Q: We have a target, the ribosome maturation factor RimM from an Acidobacteriota bacterium, and a 73-residue minibinder to improve against it.
The target's sequence: MTPGGPEDWVVVGRVVRPHGLGGEVSVEVLTDFPSRFDAGHDLFRVAPGGDLGKLTVESSRPHGERLLVRFAGVASSSEAEGLRGAELLVAPGDEPERPPGYFFHWELRGFAVVDTAGLPLGTAGDIVEAGGLPLLVVETPAGERDVPFRAPIFVSADAEERRVVLDPPEGLLD
The starting binder's sequence: SSKYPGYAFSLKDAFLNSDFAAFEEKSISYFEIVLKNIEKLLKSGYLTLKEFRILEEKRKELEKLIEKKKAEQ

Co-folded model of the target and the binder:
């Protein structure tokens, strides 16, 4: 019994269209870990009735920016057409340990804070919470400001560039 | 509940509940930076199907907004 519904499963690819007449599909890879498409691995999709349907990879090969994948039991273009647009899923908990784009409350300390035009706004401090809303502490020339860490004010954070981009309303950081 | 306890924030949480049509007055630069981040998230392999479908819808919304704003320039 799989906990949760299919909506809790993790997307790793999408079938774009059939390729050729023999049942291969062109797949957009939506993961940093393309070994998930190696022969013998099980992927899943939401079947027409709403349940998960298993798709066992028989073979895969690079084709431009995509993979050409053959799934077991899919042997014709008609059968492959039934997969057009399918999101390819794996069970939750099977992903690597360090998810991209997640930050500890101290991790942004010292990052440059800029606006969408690159104009300096200040320096990032900790992420704090107020009532479940994450706030970024920003050190500005006018003092410390707590900035909602949500759209539309929050725009991006990049650990490699050590930079946070904000688009604050007038007066928020003055 | 968070799949990754101990983290204070995730980029996907910044965008999942956003209505970008309500922010139409933002600059083209704003939307282009947000779009780039959403595209990275969509290719991350960490989104649930629910999250993926939400963010994919938002990607399409942003692409239309950017196209509209460029045509108005």
């Amino acid at each position: 019994m799989t906990p949760g519904g299919p909506e809790d499963w993790v997307v790793v690819g999408r079938v774009v269209r059939p390729h050729g007449l023999g049942g291969e599909v062109s797949v957009e890879v939506l993961t940093d870990f393309p070994s998930r498409f190696d022969a013998g691995h099980d992927l899943f999709r939401v079947a027409p009735g709403g349940d998960l349907g298993k798709l066992t990879v028989e073979s895969s090969r690079p084709h431009g920016e995509r993979l050409l994948v053959r799934f077991a039991g899919v042997a014709s273009s008609s059968e492959a057409e039934g997969l057009r647009g399918a999101e390819l899923l794996v069970a939750p908990g099977d992903e690597p340990e360090r998810p991209p784009g997640y930050f500890f409350h101290w991790e942004l300390r010292g990052f440059a804070v800029v606006d969408t035009a690159g104009l300096p706004l200040g320096t990032a401090g900790d992420i704090v919470e107020a009532g479940g809303l994450p706030l970024l502490v920003v050190e500005t020339p006018a003092g410390e400001r707590d900035v909602p860490f949500r759209a539309p004010i929050f725009v991006s954070a990049d650990a490699e560039e050590r930079r946070v981009v904000l688009d604050p309303p007038e007066g928020l950081l003055d | 509940s968070s799949k990754y306890p101990g983290y204070a924030f995730s980029l996907k949480d910044a965008f999942l509940n956003s209505d970008f049509a309500a922010f139409e007055e933002k600059s083209i630069s704003y939307f282009e930076i947000v779009l780039k981040n959403i595209e990275k998230l969509l290719k991350s392999g960490y989104l649930t199907l629910k999250e993926f479908r939400i963010l994919e819808e938002k990607r399409k919304e942003l692409e239309k907004l950017i196209e509209k704003k460029k045509a108005e320039q």
Where does the binder sit?

A: It lies across a groove with three kinds of surface. One is a greasy, aromatic loop of the target, P99 to F104. Another is the stretch from F149 to V155, with D167 nearby. The third is an edge formed by the target's E7 to V11, L30 and E87. The binder's first loop and helix 1 meet the first two, helix 2 lies near T116 and V155, and helix 3 covers the edge. Every structure and outcome we discuss is computed, not measured.

Q: I'm planning to introduce L11W at the start of helix 1, Y30E in helix 2 and L47F in a loop. What happens to binding?

A: It is predicted to decrease, so the template stays as it is. L11 packs on the target's G101 and F154 and has a backbone H-bond to G101; W11 still packs there but loses that bond. Y30 packs on the target's T116, P152, V155 and D167, while E30 keeps only D167, a like charge. That repulsion probably hurts, though the three edits can't be separated. F47 keeps its backbone H-bond to V11.

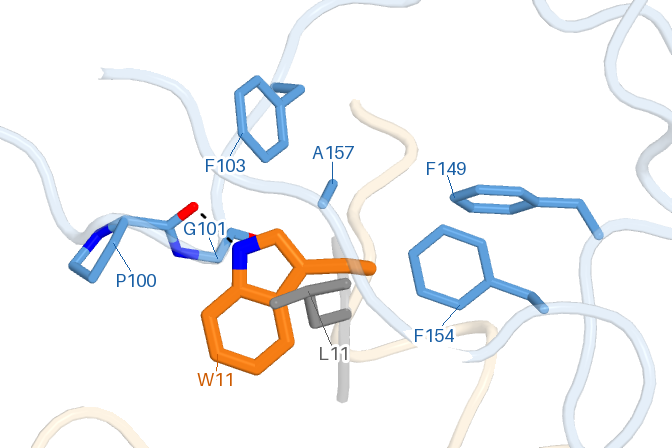
L11W, with the old side chain in gray, the new one in orange and the target's P100, G101, F103, F149, F154 and A157 in blue. Here and below, any dashes link polar atoms that lie close in one sampled model; the text goes by what most predictions agree on, which may be fewer bonds.

Q: How is binding affected by F9L in the first loop, together with K40E and L42Y in helix 2?

A: Negatively, according to the model, and the template stands. F9 packs on the target's P134, F149 and F154. L9 keeps its backbone H-bond to F103 but gives up F154 for I127. K40 only grazes the target's D158, and E40 touches nothing steadily. Y42 does gain an H-bond to R14. Perhaps leucine, lacking a ring, suits this aromatic pocket less well.

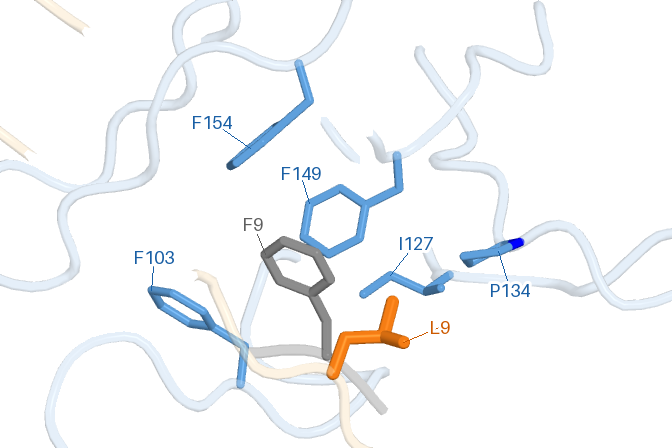
F9L beside the target's F103, I127, P134, F149 and F154.

Q: Imagine a version that differs from the template only by L11D and K12R in helix 1 and Y46R in the loop before helix 3. How would its affinity compare?

A: Lower than the template's, by prediction; none of the three is kept. In the template, L11 packs on the target's G101 and F154, K12 H-bonds to Y102, and Y46 packs on E95, P99 and P100. The variant's modelled pose is too uncertain to say what replaces these. Putting a charge at 11 and removing the ring at 46 are both plausible costs.

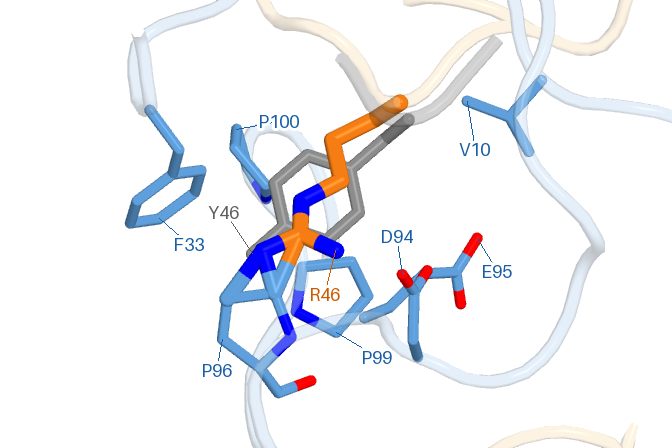
Y46R beside the target's V10, F33, D94, E95, P96, P99 and P100.

Q: Does the variant with Y4N, in the first loop, and L11A lose or gain affinity relative to the template?

A: Neither, by prediction, so the template is unchanged. Y4 packs on the target's P99 and Y102, and N4 holds nothing steadily. A11, though smaller, keeps all of L11's contacts: the backbone H-bond to G101 and the packing on G101 and F154. That suggests position 11 doesn't need bulk.

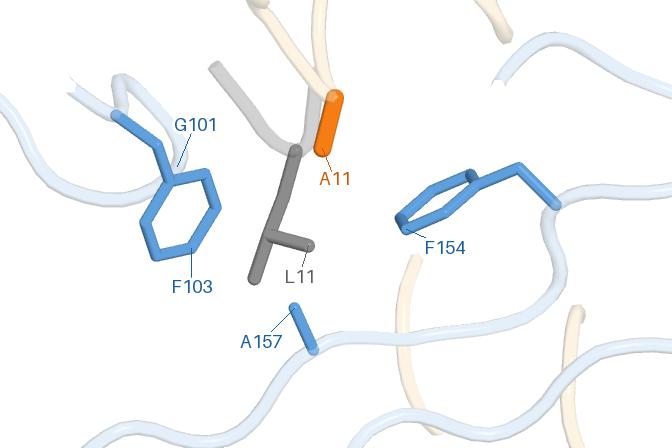
L11A beside the target's G101, F103, F154 and A157.

Q: Is binding diminished by A14Q in helix 1 and E63I in helix 3?

A: No, it is predicted to be enhanced, and both edits join the template. A14 packs on the target's F154 and has a backbone H-bond to A151. Q14 still packs on F154, and its side chain now H-bonds to the backbones of F149 and A151. A polar side chain reaching exposed backbone is a likely gain. Residue 63 touches nothing before or after, but its share isn't isolated.

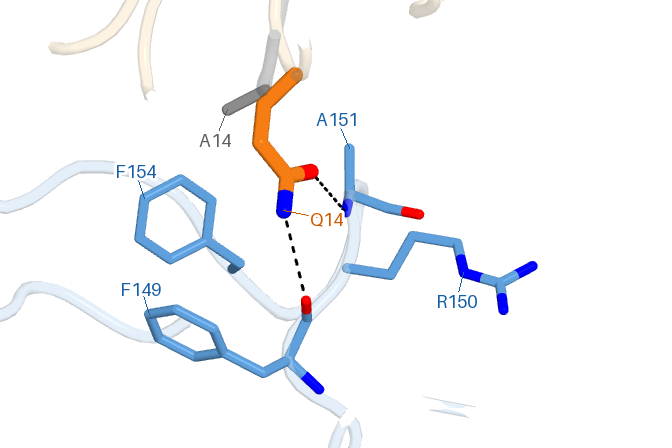
A14Q beside the target's F149, R150, A151 and F154.

Q: Should we expect the variant with D13R, in helix 1, and Y46E to bind worse than this new template?

A: Yes, far worse by prediction, so both edits are dropped. D13 has no steady contact in the template, while Y46 packs on the target's E95 and P99. The variant's pose is too uncertain to read. Still, a glutamate gives up the tyrosine's ring and adds a negative charge where the target already has one, which may be part of the trouble.

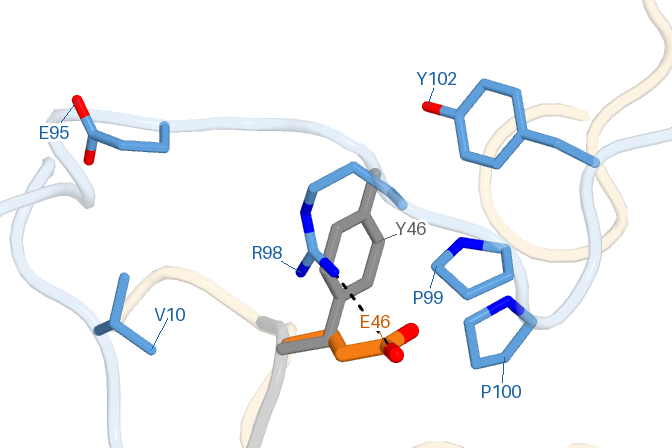
Y46E beside the target's V10, E95, R98, P99, P100 and Y102.

Q: I'm planning Q14D, with F23Y in the loop between helices 1 and 2. What happens to binding?

A: It is predicted to stay put, and the template keeps Q14 and F23. D14 retains a side-chain H-bond to the backbone of the target's A151 but loses the one to F149, and it packs on R150 and A151 instead of F154. Y23 packs on A151 and P152 just as F23 does. With so much preserved, a level result is unsurprising.

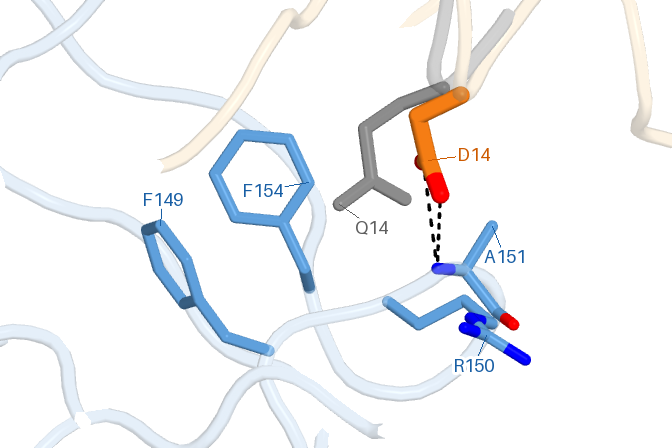
Q14D beside the target's F149, R150, A151 and F154.

Q: How is binding affected by Y7V in the first loop and Q14I?

A: It isn't, really, in the prediction; the template stays. Y7 packs on the target's Y102, and V7 packs on Y102 and F104. I14 swaps Q14's H-bonds for packing on F149, A151 and F154. Greasy contact may be standing in for polar contact there.

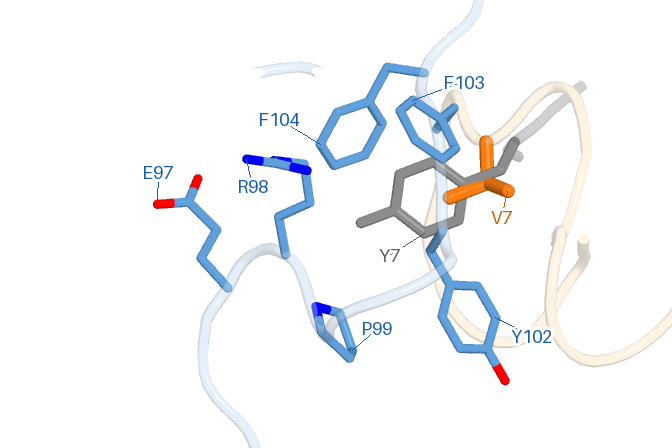
Y7V beside the target's E97, R98, P99, Y102, F103 and F104.

Q: Imagine the template with only K3R, near the start of the chain, and Y30F and I33T in helix 2. How would its affinity compare?

A: Roughly unchanged, by prediction, so none is adopted. K3 barely reaches the target's E97, whereas R3 forms a salt bridge with E95. F30 packs on P152, V155 and D167 exactly as Y30 does. T33 keeps V155 but loses T116. The new charge pair and the lost packing may offset each other.

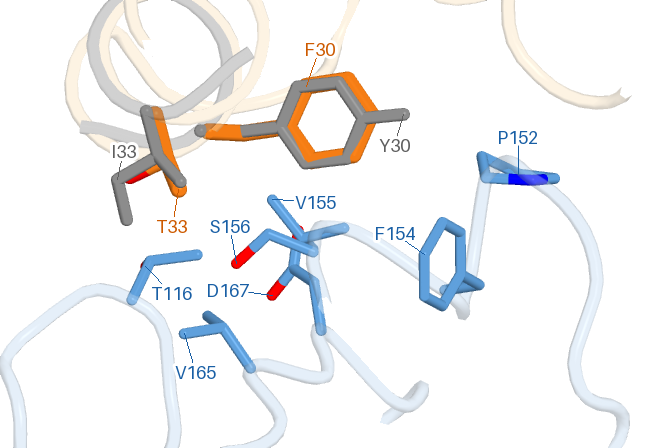
Y30F and I33T beside the target's T116, P152, F154, V155, S156, V165 and D167.

Q: Does the variant with A8M and F9Y in the first loop and F52I in helix 3 lose or gain affinity?

A: It is expected to lose affinity, and the template holds. A8 has a backbone H-bond to the target's F103, which M8 lacks, though M8 packs on R98, Y102, F103 and F104. Y9 gains an H-bond to E129 but gives up packing on F103 and F154. I52 keeps V11 and loses L30. The lost greasy packing may outweigh the new polar bond.

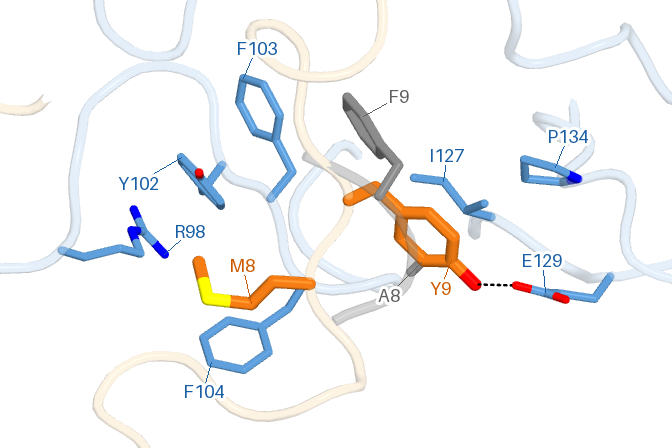
F9Y and A8M beside the target's R98, Y102, F103, F104, I127, E129 and P134.

Q: Is binding diminished by S44D, in the loop before helix 3, and K50R in helix 3?

A: No, it is predicted to be undiminished, but not improved either, so neither edit is kept. S44's backbone H-bond to the target's D32 is lost, and D44 sits beside that like charge. R50 keeps K50's contacts with E7 and adds salt bridges to E7 and D8. One gain and one penalty may cancel.

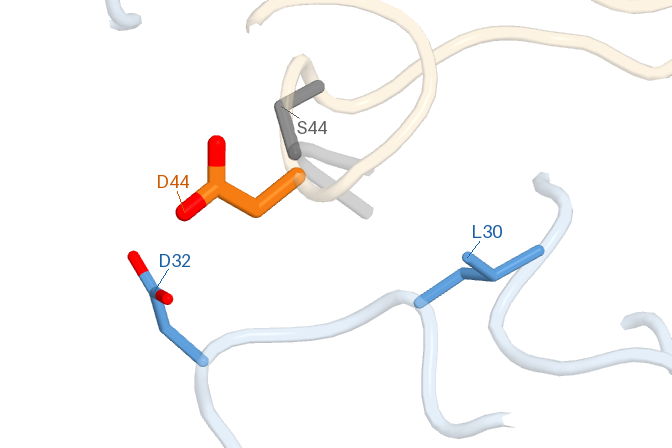
S44D beside the target's L30 and D32.

Q: Should the variant with F9P and Y30D bind worse than the template?

A: No, about the same by prediction, and the template stays. The binder shifts to a different pose, though. P9 barely meets the target's A159, losing F9's backbone H-bond to F103 and its packing on F103, I127, F149 and F154. D30 touches nothing, and Y46 picks up E97. Because the whole pose moves, these contacts don't explain the level result.

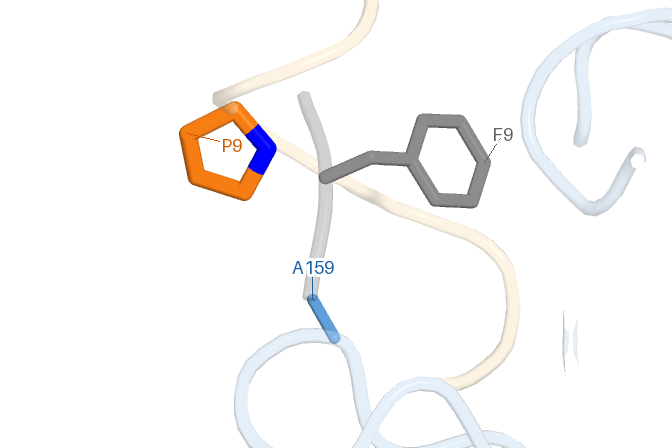
F9P near the target's A159, with the old binder laid onto the new pose.

Q: I'm planning S1V at the very start of the chain and S18M in the loop after helix 1. What happens to binding?

A: It is predicted to decrease, so both are dropped. S1 has no steady contact and S18 only grazes the target's A151; V1 and M18 have none. Elsewhere, F9 loses I127 and K26 loses an H-bond to D167's backbone, while Q14 gains contacts. Nothing here clearly accounts for the drop.

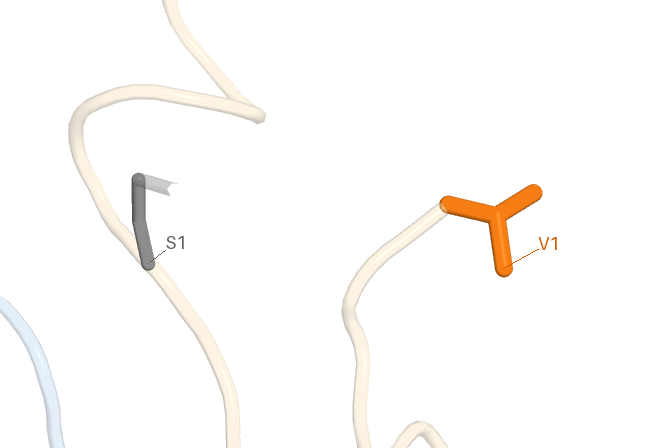
S1V, with the old binder laid onto the new pose and no target residue close enough to be drawn.

Q: How is binding affected by A8S, F15Y in helix 1 and F23M?

A: Positively, by prediction, and all three edits enter the template. A8 has a backbone H-bond to the target's F103 and packs on H105 and I127; S8 instead packs on and H-bonds to Y102. F15 barely touches V155, but Y15 H-bonds to its backbone. M23 keeps P152 and loses A151. The added polar contacts are a plausible source of the gain, shared among edits that can't be ranked.

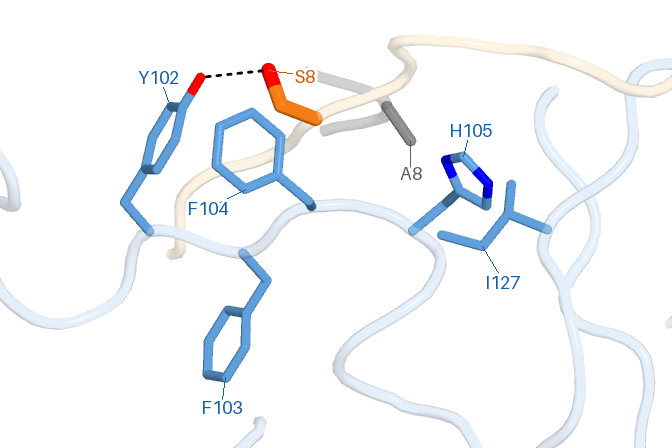
A8S beside the target's Y102, F103, F104, H105 and I127.

Q: Imagine that new template with only Y15D, K40E and R53Q, the last in helix 3. How would its affinity compare?

A: Far lower, by prediction, so the template is untouched. Y15's H-bond to the backbone of the target's V155 disappears, as does R53's salt bridge with E87. Neither D15 nor Q53 makes a steady contact, and position 40 has none before or after. The pose also shifts. Losing the charge pair with E87 probably contributes.

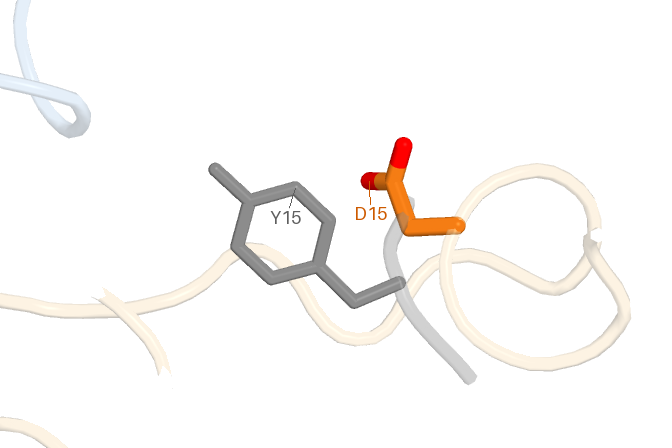
Y15D, with the old binder laid onto the new pose and no target residue close enough to be drawn.

Q: Does the variant with F9I and K26M, the latter in the loop before helix 2, lose or gain affinity?

A: It loses affinity in the prediction, and the template stays. I9 keeps F9's listed contacts: the backbone H-bond to the target's F103 and the packing on F103, F149 and F154. K26 packs on P152 and forms a salt bridge with D167; M26 keeps only P152. The missing charge pair is the clearest loss, though the missing ring at 9 may matter too.

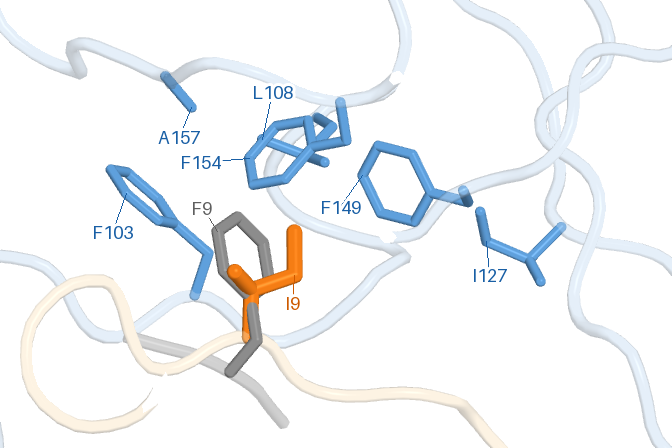
F9I beside the target's F103, L108, I127, F149, F154 and A157.

Q: Is binding diminished by Q14K and F52M?

A: Yes, it is predicted to be diminished, and neither is adopted. K14 still H-bonds to the backbone of the target's F149 but no longer to A151's. F52 packs on V11, L30 and E87, while M52 holds only V11. Reduced greasy packing at 52 is a likely cost, but the edits came together.

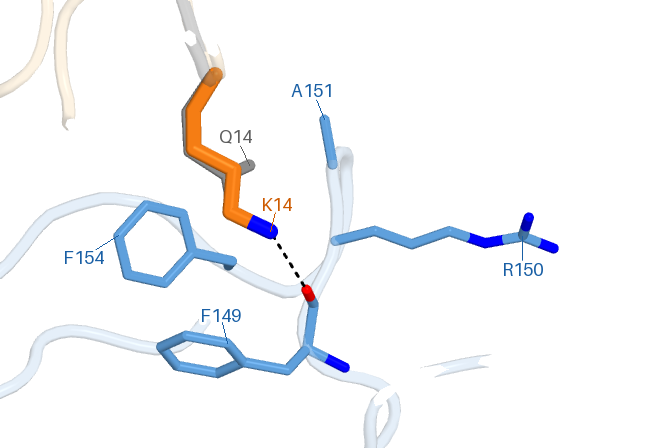
Q14K beside the target's F149, R150, A151 and F154.

Q: Should the variant with K3R and N37S, in helix 2, bind worse than the template?

A: No, it should bind better, by prediction, and both edits are carried forward. K3 lies near the target's R109, a like charge; R3 forms a salt bridge with E95 instead. S37 grazes S156 just as N37 does. Y4 also regains packing on P99 and Y102. Trading repulsion for attraction at position 3 is a plausible reason, though N37S isn't tested alone.

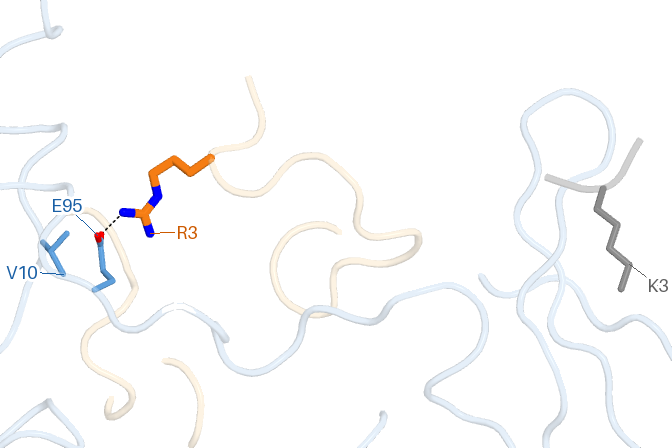
K3R beside the target's V10 and E95, with the old binder laid onto the new pose.

Q: So which design is the best overall?

A: This last one, predicted to bind far better than the start. It carries K3R, A8S, A14Q, F15Y, F23M, N37S and E63I.
Its sequence: SSRYPGYSFSLKDQYLNSDFAAMEEKSISYFEIVLKSIEKLLKSGYLTLKEFRILEEKRKELIKLIEKKKAEQ

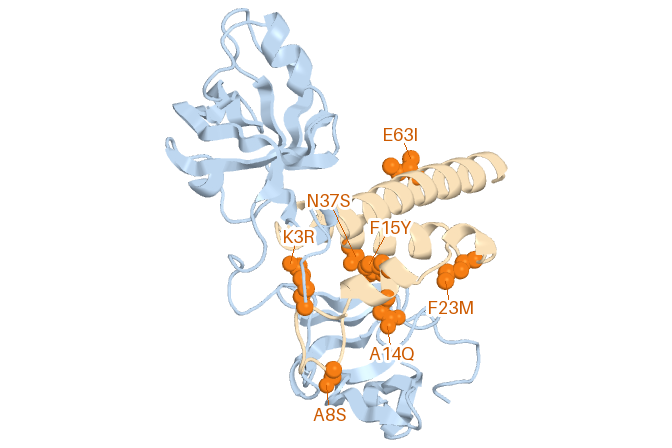
The whole final complex, with the target in pale blue, the binder in pale orange and the side chains that differ from the start as orange spheres.

Q: What does this target want from a binder?

A: The predictions favor aromatic side chains against the target's greasy loops. Keep F9, which sits among F103, I127, F149 and F154: leucine, tyrosine and isoleucine all came with losses, and proline held level only in a shifted pose. Keep Y46 over E95, P99 and P100, since both charged replacements came in losing variants. F52 belongs against V11 and L30; isoleucine and methionine there each accompanied a loss. Company edits leave some doubt in all these cases.

Charge should oppose the target's acids: R3 with E95, K26 with D167, R53 with E87. Avoid an acid at 30 in this pose, beside D167; phenylalanine there looks harmless.

Some positions are forgiving. Alanine serves at 11, where tryptophan and aspartate came with losses. At 14, glutamine came with a gain and aspartate or isoleucine roughly matched it, while lysine came with a loss. Y15 reaches V155's backbone, and aspartate there came with a large loss, shared with other edits. Finally, count contacts with caution: some variants gained a salt bridge and stayed level, and one declined with no clear cause in its contacts.